The target is a putative integral membrane protein from Streptomyces, and the sequence used may represent one domain of it. The site consists mainly of strand segments and adjoining loops, with one helical residue. All structures and binding outcomes described here come from computational prediction, not from measurement.

Target sequence: MELVEGEIHVAPPANGEHEEMVSELSGQARDHRRDLARYTGIGLRVPGASGSGRVIPDLVLAPRGSFADRQEWHDPSPVLLAAEVTSPSTAANDRVRKIRGYARAGIPVYLVVDREAAHIVVCTRPSGDDYRQKTTYKVGDPVPLPEPVGFTLDSGQL

Starting binder sequence: DLDRFKATPNSESFKYKADSDYEILDLLKVTRDGDFLTFIILLIDKKTGEVEIVEVTFNLKDLNQ

Predicted complex (target, then binder):
Amino acid sequence: MELVEGEIHVAPPANGEHEEMVSELSGQARDHRRDLARYTGIGLRVPGASGSGRVIPDLVLAPRGSFADRQEWHDPSPVLLAAEVTSPSTAANDRVRKIRGYARAGIPVYLVVDREAAHIVVCTRPSGDDYRQKTTYKVGDPVPLPEPVGFTLDSGQL
Amino acid sequence: DLDRFKATPNSESFKYKADSDYEILDLLKVTRDGDFLTFIILLIDKKTGEVEIVEVTFNLKDLNQ
């Protein structure tokens, strides 16, 4: 359950194909960055337009122990990467709102896996409410994830 | 108060938005008890600037109609 720029979004459990992709992303992150924890259900407080945002990215990479507490909603400062795997029902406006929240939070790398379009967008260099660099890759291509993430995703395995 | 909110059902997903006179500033707590979903919300009245904490409960079965 998320709060995205004044809207509360309640979604059903993700389907199996979505979860297979999240599992593969997590596995590749483990193989390259064993020093990072891989969170699939962590709640983040992100800045909203006039209030707050509350988001649960499909995958979060942060140093191990960053969220070793009993809270549900966290300051995103240790987050190196947030990833979202989109569904066919994801509205274009919802994607734009998510970008703004992650950029405002200063998350260095934002990864969007668009299963329907078979492309992956890597957003980097957050500034204000946007990312200054967005690079689109086709699923199947190597996907470089720059520092501080610092590895290349093999998207052929998604 | 449900009167100040609109739920937009979609298959098994829902979006909840305050009436245009209000804005949801924050979601402080969410609890679920079966088909009932309760939000504790920080809500601003756009005309007066007054901020209040509001508890709103939805029955998920009513929203799937």
């Amino acid at each position: 359950m998320e709060l995205v720029e004044g809207e509360i979004h309640v979604a059903p459990p993700a389907n199996g194909e979505h979860e297979e992709m999240v599992s593969e992303l997590s596995g590749q992150a483990r193989d390259h960055r064993r020093d990072l924890a891989r969170y699939t259900g962590i709640g983040l407080r992100v800045p909203g337009a006039s209030g707050s945002g509350r988001v649960i990215p499909d995958l979060v990479l942060a140093p191990r122990g960053s969220f070793a507490d009993r809270q549900e909603w966290h300051d995103p400062s240790p987050v190196l990467l947030a990833a979202e795997v989109t569904s066919p029902s994801t509205a274009a406006n919802d994607r734009v709102r998510k970008i703004r929240g992650y950029a405002r939070a200063g998350i260095p790398v934002y990864l969007v896996v668009d299963r329907e379009a078979a492309h992956i967008v890597v957003c980097t260099r957050p500034s204000g409410d946007d990312y200054r660099q967005k690079t689109t890759y086709k699923v199947g291509d190597p996907v470089p994830l720059p520092e501080p993430v610092g590895f290349t995703l093999d998207s052929g395995q998604l | 108060d449900l009167d100040r909110f609109k739920a937009t059902p979609n298959s098994e997903s829902f979006k909840y938005k305050a009436d245009s006179d209000y804005e949801i500033l924050d979601l402080l707590k969410v609890t679920r008890d079966g088909d009932f979903l309760t939000f504790i919300i920080l809500l601003i009245d756009k005309k007066t600037g007054e901020v209040e904490i509001v508890e709103v409960t939805f029955n998920l079965k009513d929203l799937n109609q």

In the starting design, the binder's second strand forms backbone hydrogen bonds with target I8 and V10, and its third strand with target S52 and R54. Nonpolar binder side chains cover target M1, L3, I8 and V10, while binder K15 and D26 form salt bridges with target D94 and R54, respectively. All substitutions are in the binder. Each mutant is built on and compared with the running best, initially the starting design.

## Mutant 1

F14R/E23L is predicted to be neutral and is not carried forward. On the second strand, R14 keeps the backbone hydrogen bond to target V10, which needs no particular side chain. On the third, L23 cannot hydrogen-bond to target S50 as E23 does and only grazes G6 and S50. Binder L25 also loses contact with target G51.

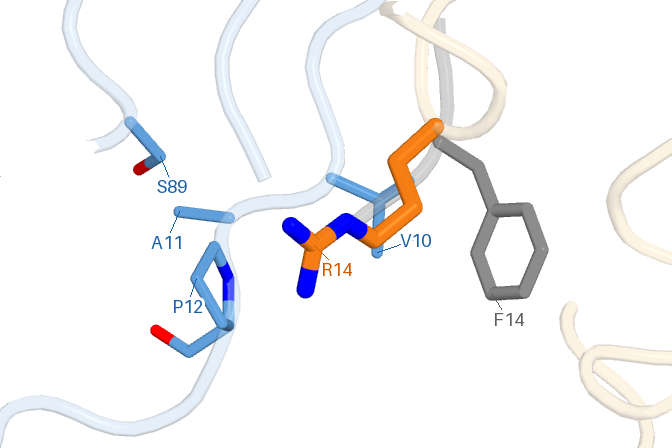
F14R near target V10, A11, P12 and S89, with the old side chain gray, the new one orange and target residues blue. These views use one predicted model apiece and draw its polar contacts as dashes; some don't hold up in repeat predictions, and the text doesn't count them.

## Mutant 2

S13I leaves predicted affinity about the same and is set aside. Serine at this second-strand position packs against target A11. The larger isoleucine also reaches H9, without evident benefit.

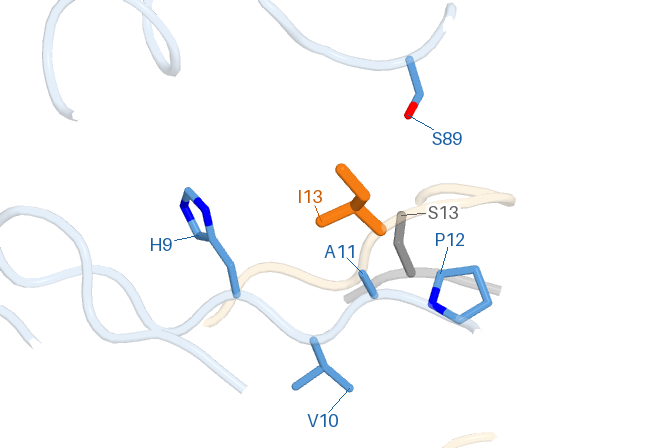
S13I with target H9, V10, A11, P12 and S89.

## Mutant 3

I24V/F39W is predicted to be deleterious and is discarded. In the running best, third-strand I24 contacts target L3, G6 and I8, and fourth-strand F39 contacts M1 and I8. The mutant yields no reliable bound model. Shrinking one side chain and enlarging the other may spoil the fit around target I8.

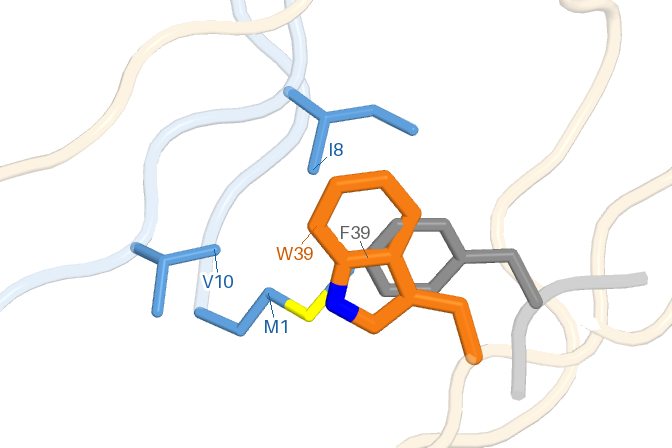
F39W with target M1, I8 and V10.

## Mutant 4

With F14L/F39Y, predicted affinity falls, and the pair is dropped. The binder cannot be placed with confidence, so its new contacts are unknown. Position 14 binds through its backbone and accepted arginine in mutant 1, which casts suspicion on the tyrosine hydroxyl beside nonpolar target M1 and I8, although neither substitution is tested alone.

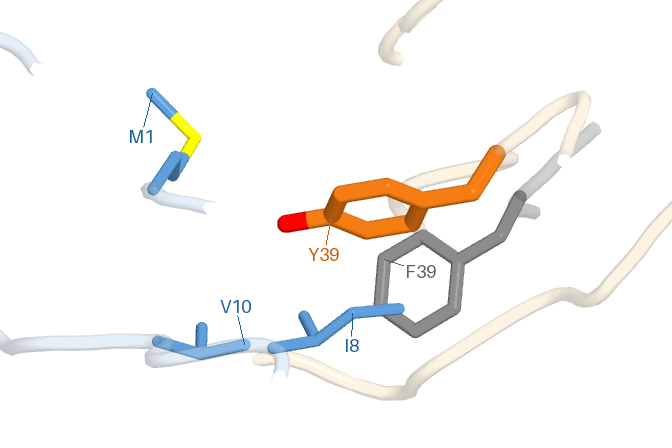
F39Y with target M1, I8 and V10.

## Mutant 5

N10D/S13I comes out ahead in the prediction and becomes the running best. I13 again packs against target H9 and A11, while binder I24 loses contact with target L3. On the first strand, N10 has no consistent target contact, whereas D10 lies near target D94. Because S13I alone was neutral, N10D appears to contribute, by itself or together with I13. The contacts do not explain the gain, since neighboring negative charges would normally repel.

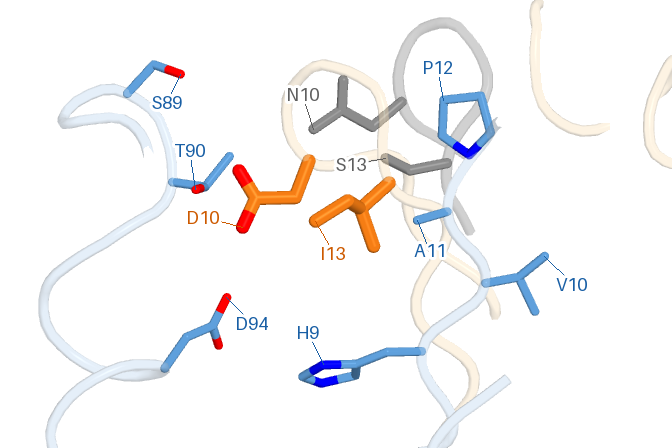
S13I and N10D with target H9, A11, D94 and nearby residues.

## Mutant 6

For D10N/E23Q, the modelled interaction gets weaker, so both acidic residues stay. N10 removes the like-charge pairing with target D94 and only brushes S89, against which binder E12 now packs. Q23 retains a marginal contact with target S50 but no hydrogen bond. The result fits a preference for D10, though E23Q may share responsibility.

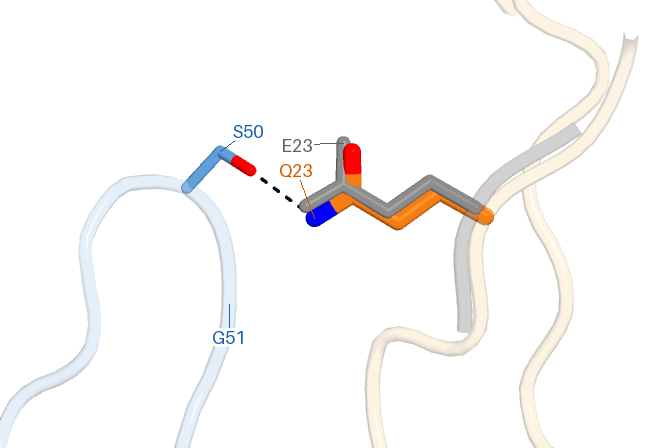
E23Q with target S50 and G51.

## Mutant 7

D26E/L27E comes out behind in the prediction and is not retained. On the third strand, E26 preserves the salt bridge with target R54 but no longer packs against S52. E27 contacts target M1, giving up the leucine's packing on L3 and I8 and its backbone hydrogen bond to R54. Among other shifts, the backbone bond between binder L25 and target S52 disappears. A charge beside this nonpolar patch plausibly disturbs the strand pairing.

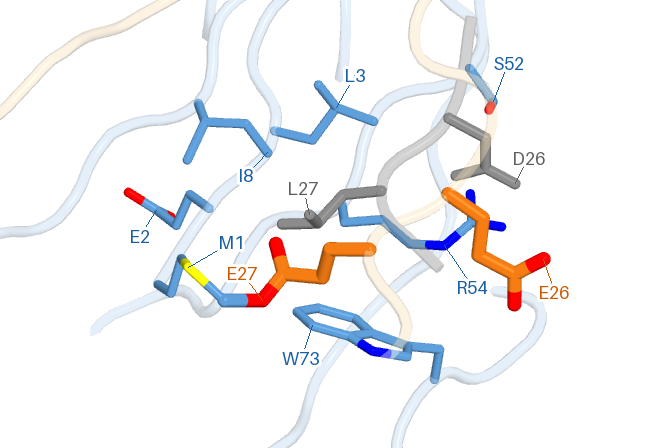
L27E and D26E with target M1, L3, I8, S52, R54 and nearby residues.

## Mutant 8

Predicted affinity is essentially unchanged by F14Y, and F14 remains. Both residues make the same backbone hydrogen bond with target V10, and the added hydroxyl finds no partner on the target.

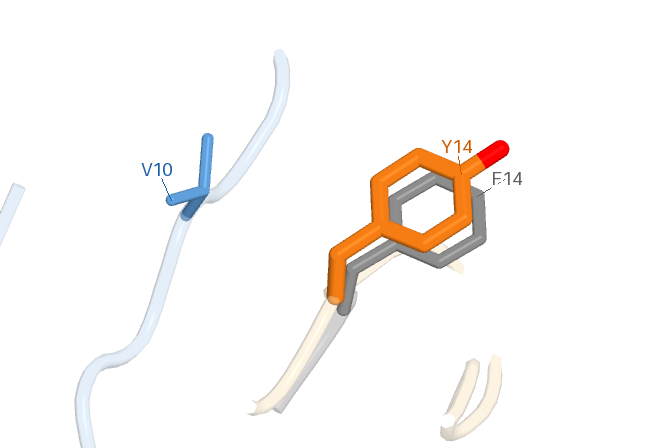
F14Y with target V10.

## Mutant 9

D10Y/E23R weakens the modelled interaction and is discarded. Y10 packs against target A91 in place of the aspartate's approach to D94. R23 keeps the hydrogen bond to target S50 and adds packing there. These seemingly favorable contacts do not account for the decline, which, as in mutant 6, accompanies removal of both negative charges.

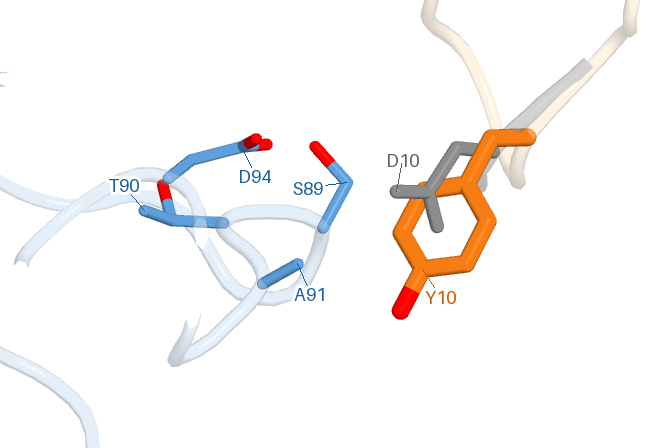
D10Y with target S89, T90, A91 and D94.

## Mutant 10

S11G is predicted to be strongly beneficial and joins N10D/S13I in the running best. The residue lies in the loop preceding the second strand and makes only glancing contact with target S89, before and after. Contacts therefore do not explain the gain. Glycine permits backbone angles that other residues disfavor and may let this loop turn with less strain.

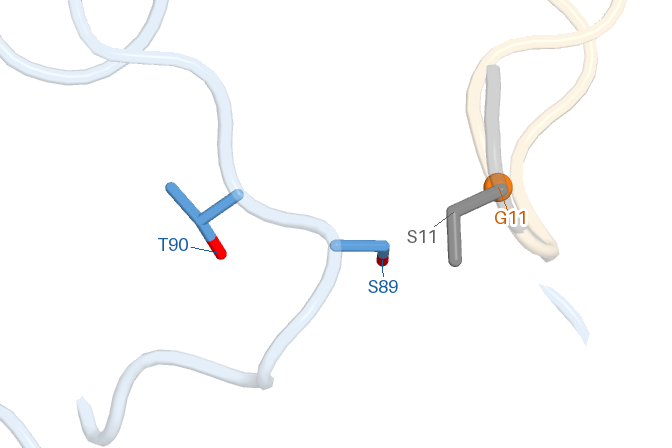
S11G with target S89 and T90.

## Mutant 11

The prediction for Y16F is neutral, and Y16 is kept. Phenylalanine preserves this second-strand residue's backbone hydrogen bond to target I8 and its packing against I8 and V10, while binder L37 gains contact with target V10. The hydroxyl appears dispensable.

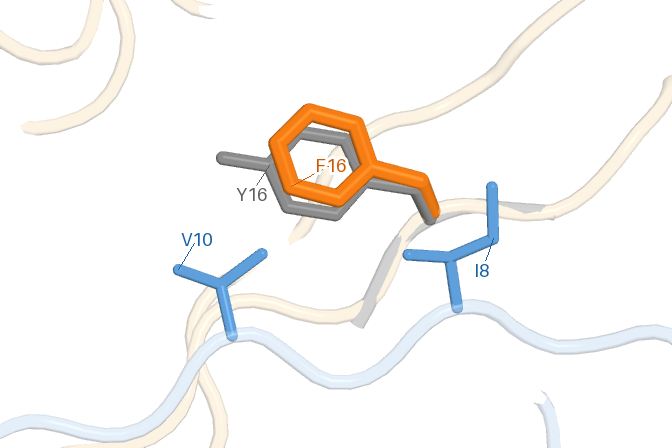
Y16F with target I8 and V10.

## Mutant 12

F39L lowers predicted affinity and is not adopted. Leucine still contacts target M1 and I8, but binder Y16 and L27 both stop packing against I8. New contacts of binder I24 with target L3 and binder L37 with target V10 evidently do not compensate. The phenyl ring may organize the surrounding hydrophobic cluster, consistent with the declines of the pairs containing W39 and Y39.

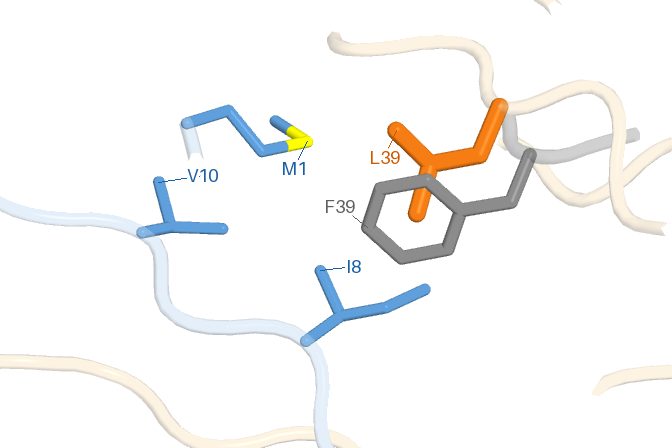
F39L with target M1, I8 and V10.

## Mutant 13

G11E/D26Q is predicted to be strongly deleterious and is dropped. No dependable bound arrangement emerges. The pair removes both the favorable loop glycine near target S89 and the charge that pairs with target R54. Either loss could matter, and their effects cannot be separated.

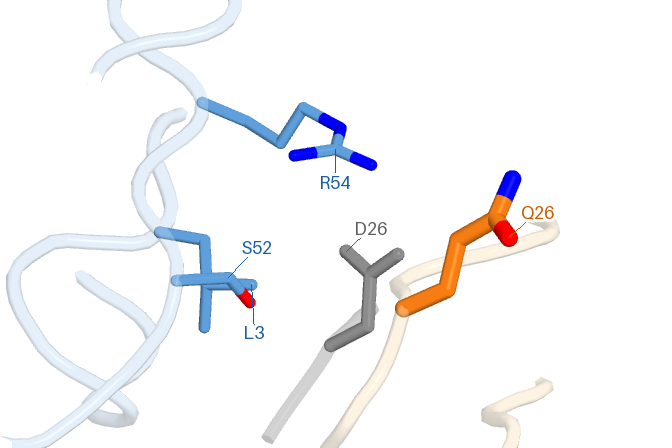
D26Q with target L3, S52 and R54.

## Mutant 14

Predicted affinity falls with I13Y/Y16V, leaving the running best unchanged. Y13 gives up target H9 but packs against V10, A11 and P12 and hydrogen-bonds to D94. V16 keeps the backbone bond to target I8 but loses the ring's packing against I8 and V10. Elsewhere, binder K17 gains a salt bridge with target E7, and binder D26 loses contact with target S52. The lost aromatic packing probably outweighs the additions, although Y13 may also contribute to the decline.

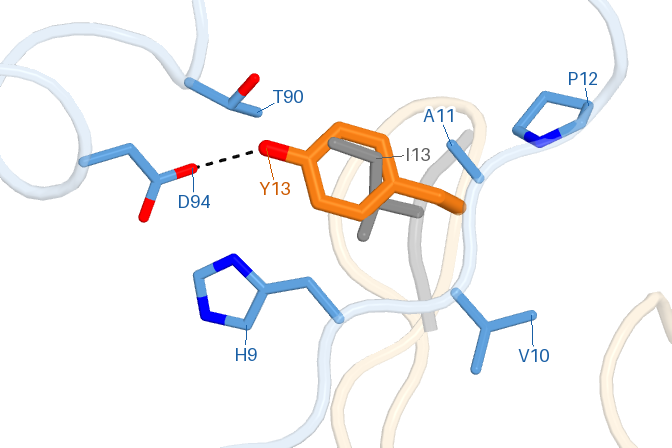
I13Y with target H9, V10, A11, P12, T90 and D94.

## Mutant 15

T8Y/I44R is predicted to be beneficial, and both substitutions enter the running best. Neither original residue contacts the target consistently. On the first strand, the longer Y8 reaches target E7 and forms a hydrogen bond, while fourth-strand R44 only skims target S50. The new bond is a plausible source of the gain, but is not tested separately.

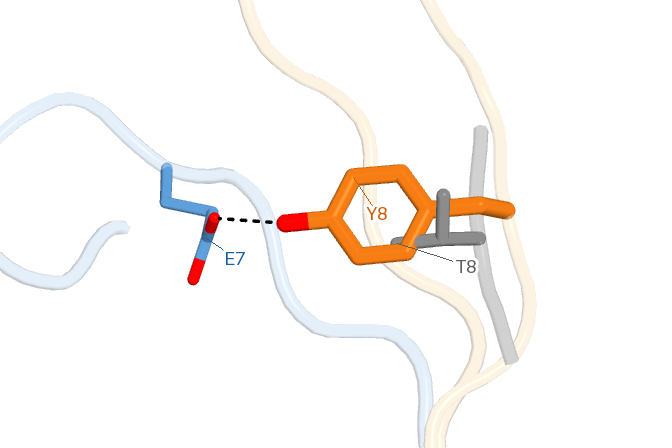
T8Y with target E7.

## Mutant 16

F14Y, now on the updated running best, is again predicted to be neutral and is left out. The backbone hydrogen bond to target V10 persists with either ring.

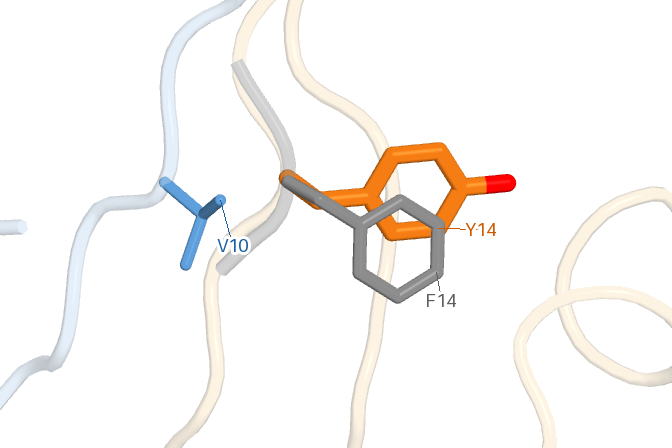
F14Y with target V10.

## Mutant 17

R4K/F5M comes out behind in the prediction and is not carried forward. Neither position 4, in a loop, nor position 5, on the first strand, has a consistent target contact before or after. The contacts offer no explanation, and an effect on the binder's own fold is one possibility.

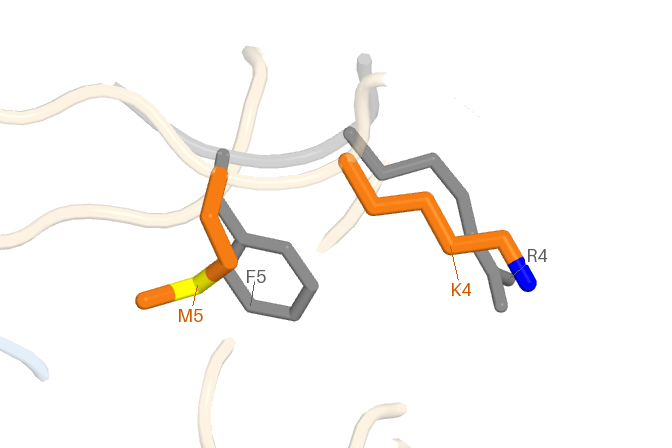
F5M and R4K, with no target residue close enough to be drawn.

## Final design and interface requirements

The overall best is mutant 15, which carries T8Y/N10D/S11G/S13I/I44R. Its interface is modelled with confidence, and its predicted binding is far stronger than that of the starting design.

Final binder sequence: DLDRFKAYPDGEIFKYKADSDYEILDLLKVTRDGDFLTFIILLRDKKTGEVEIVEVTFNLKDLNQ

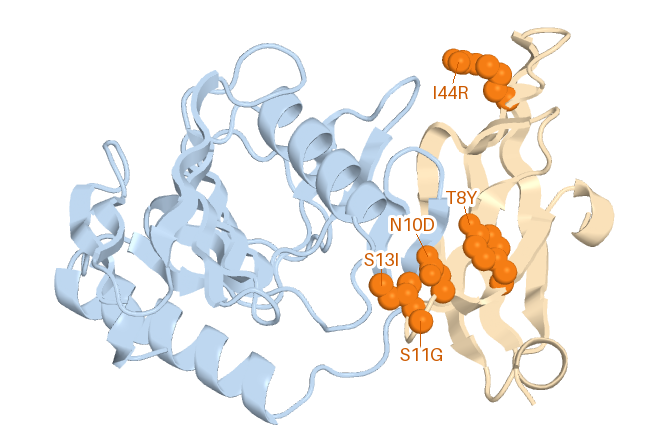
The final complex, with the target pale blue, the binder pale orange and side chains that differ from the start as orange spheres.

The predictions favor a binder that hydrogen-bonds through its backbone at positions 14 and 16 to target V10 and I8, and at 25 and 27 to target S52 and R54. Target M1, L3, I8 and V10 are best covered by hydrophobic side chains: an aromatic ring at binder position 16, phenylalanine at 39, and aliphatic residues such as I24, L27 and I41. Position 14 is comparatively tolerant.

Around this core, the favored design pairs binder K15 with target E7 and D94, binder D26 with target R54, and binder Y8 with target E7. Glycine at binder position 11 gives the clearest single predicted gain, and aspartate at 10 appears preferred despite the nearby negative charge. The predictions argue against shrinking position 39 and, on evidence from paired substitutions, against enlarging it, placing a charge at 27, removing the ring at 16, or losing G11 and the charge at 26 together.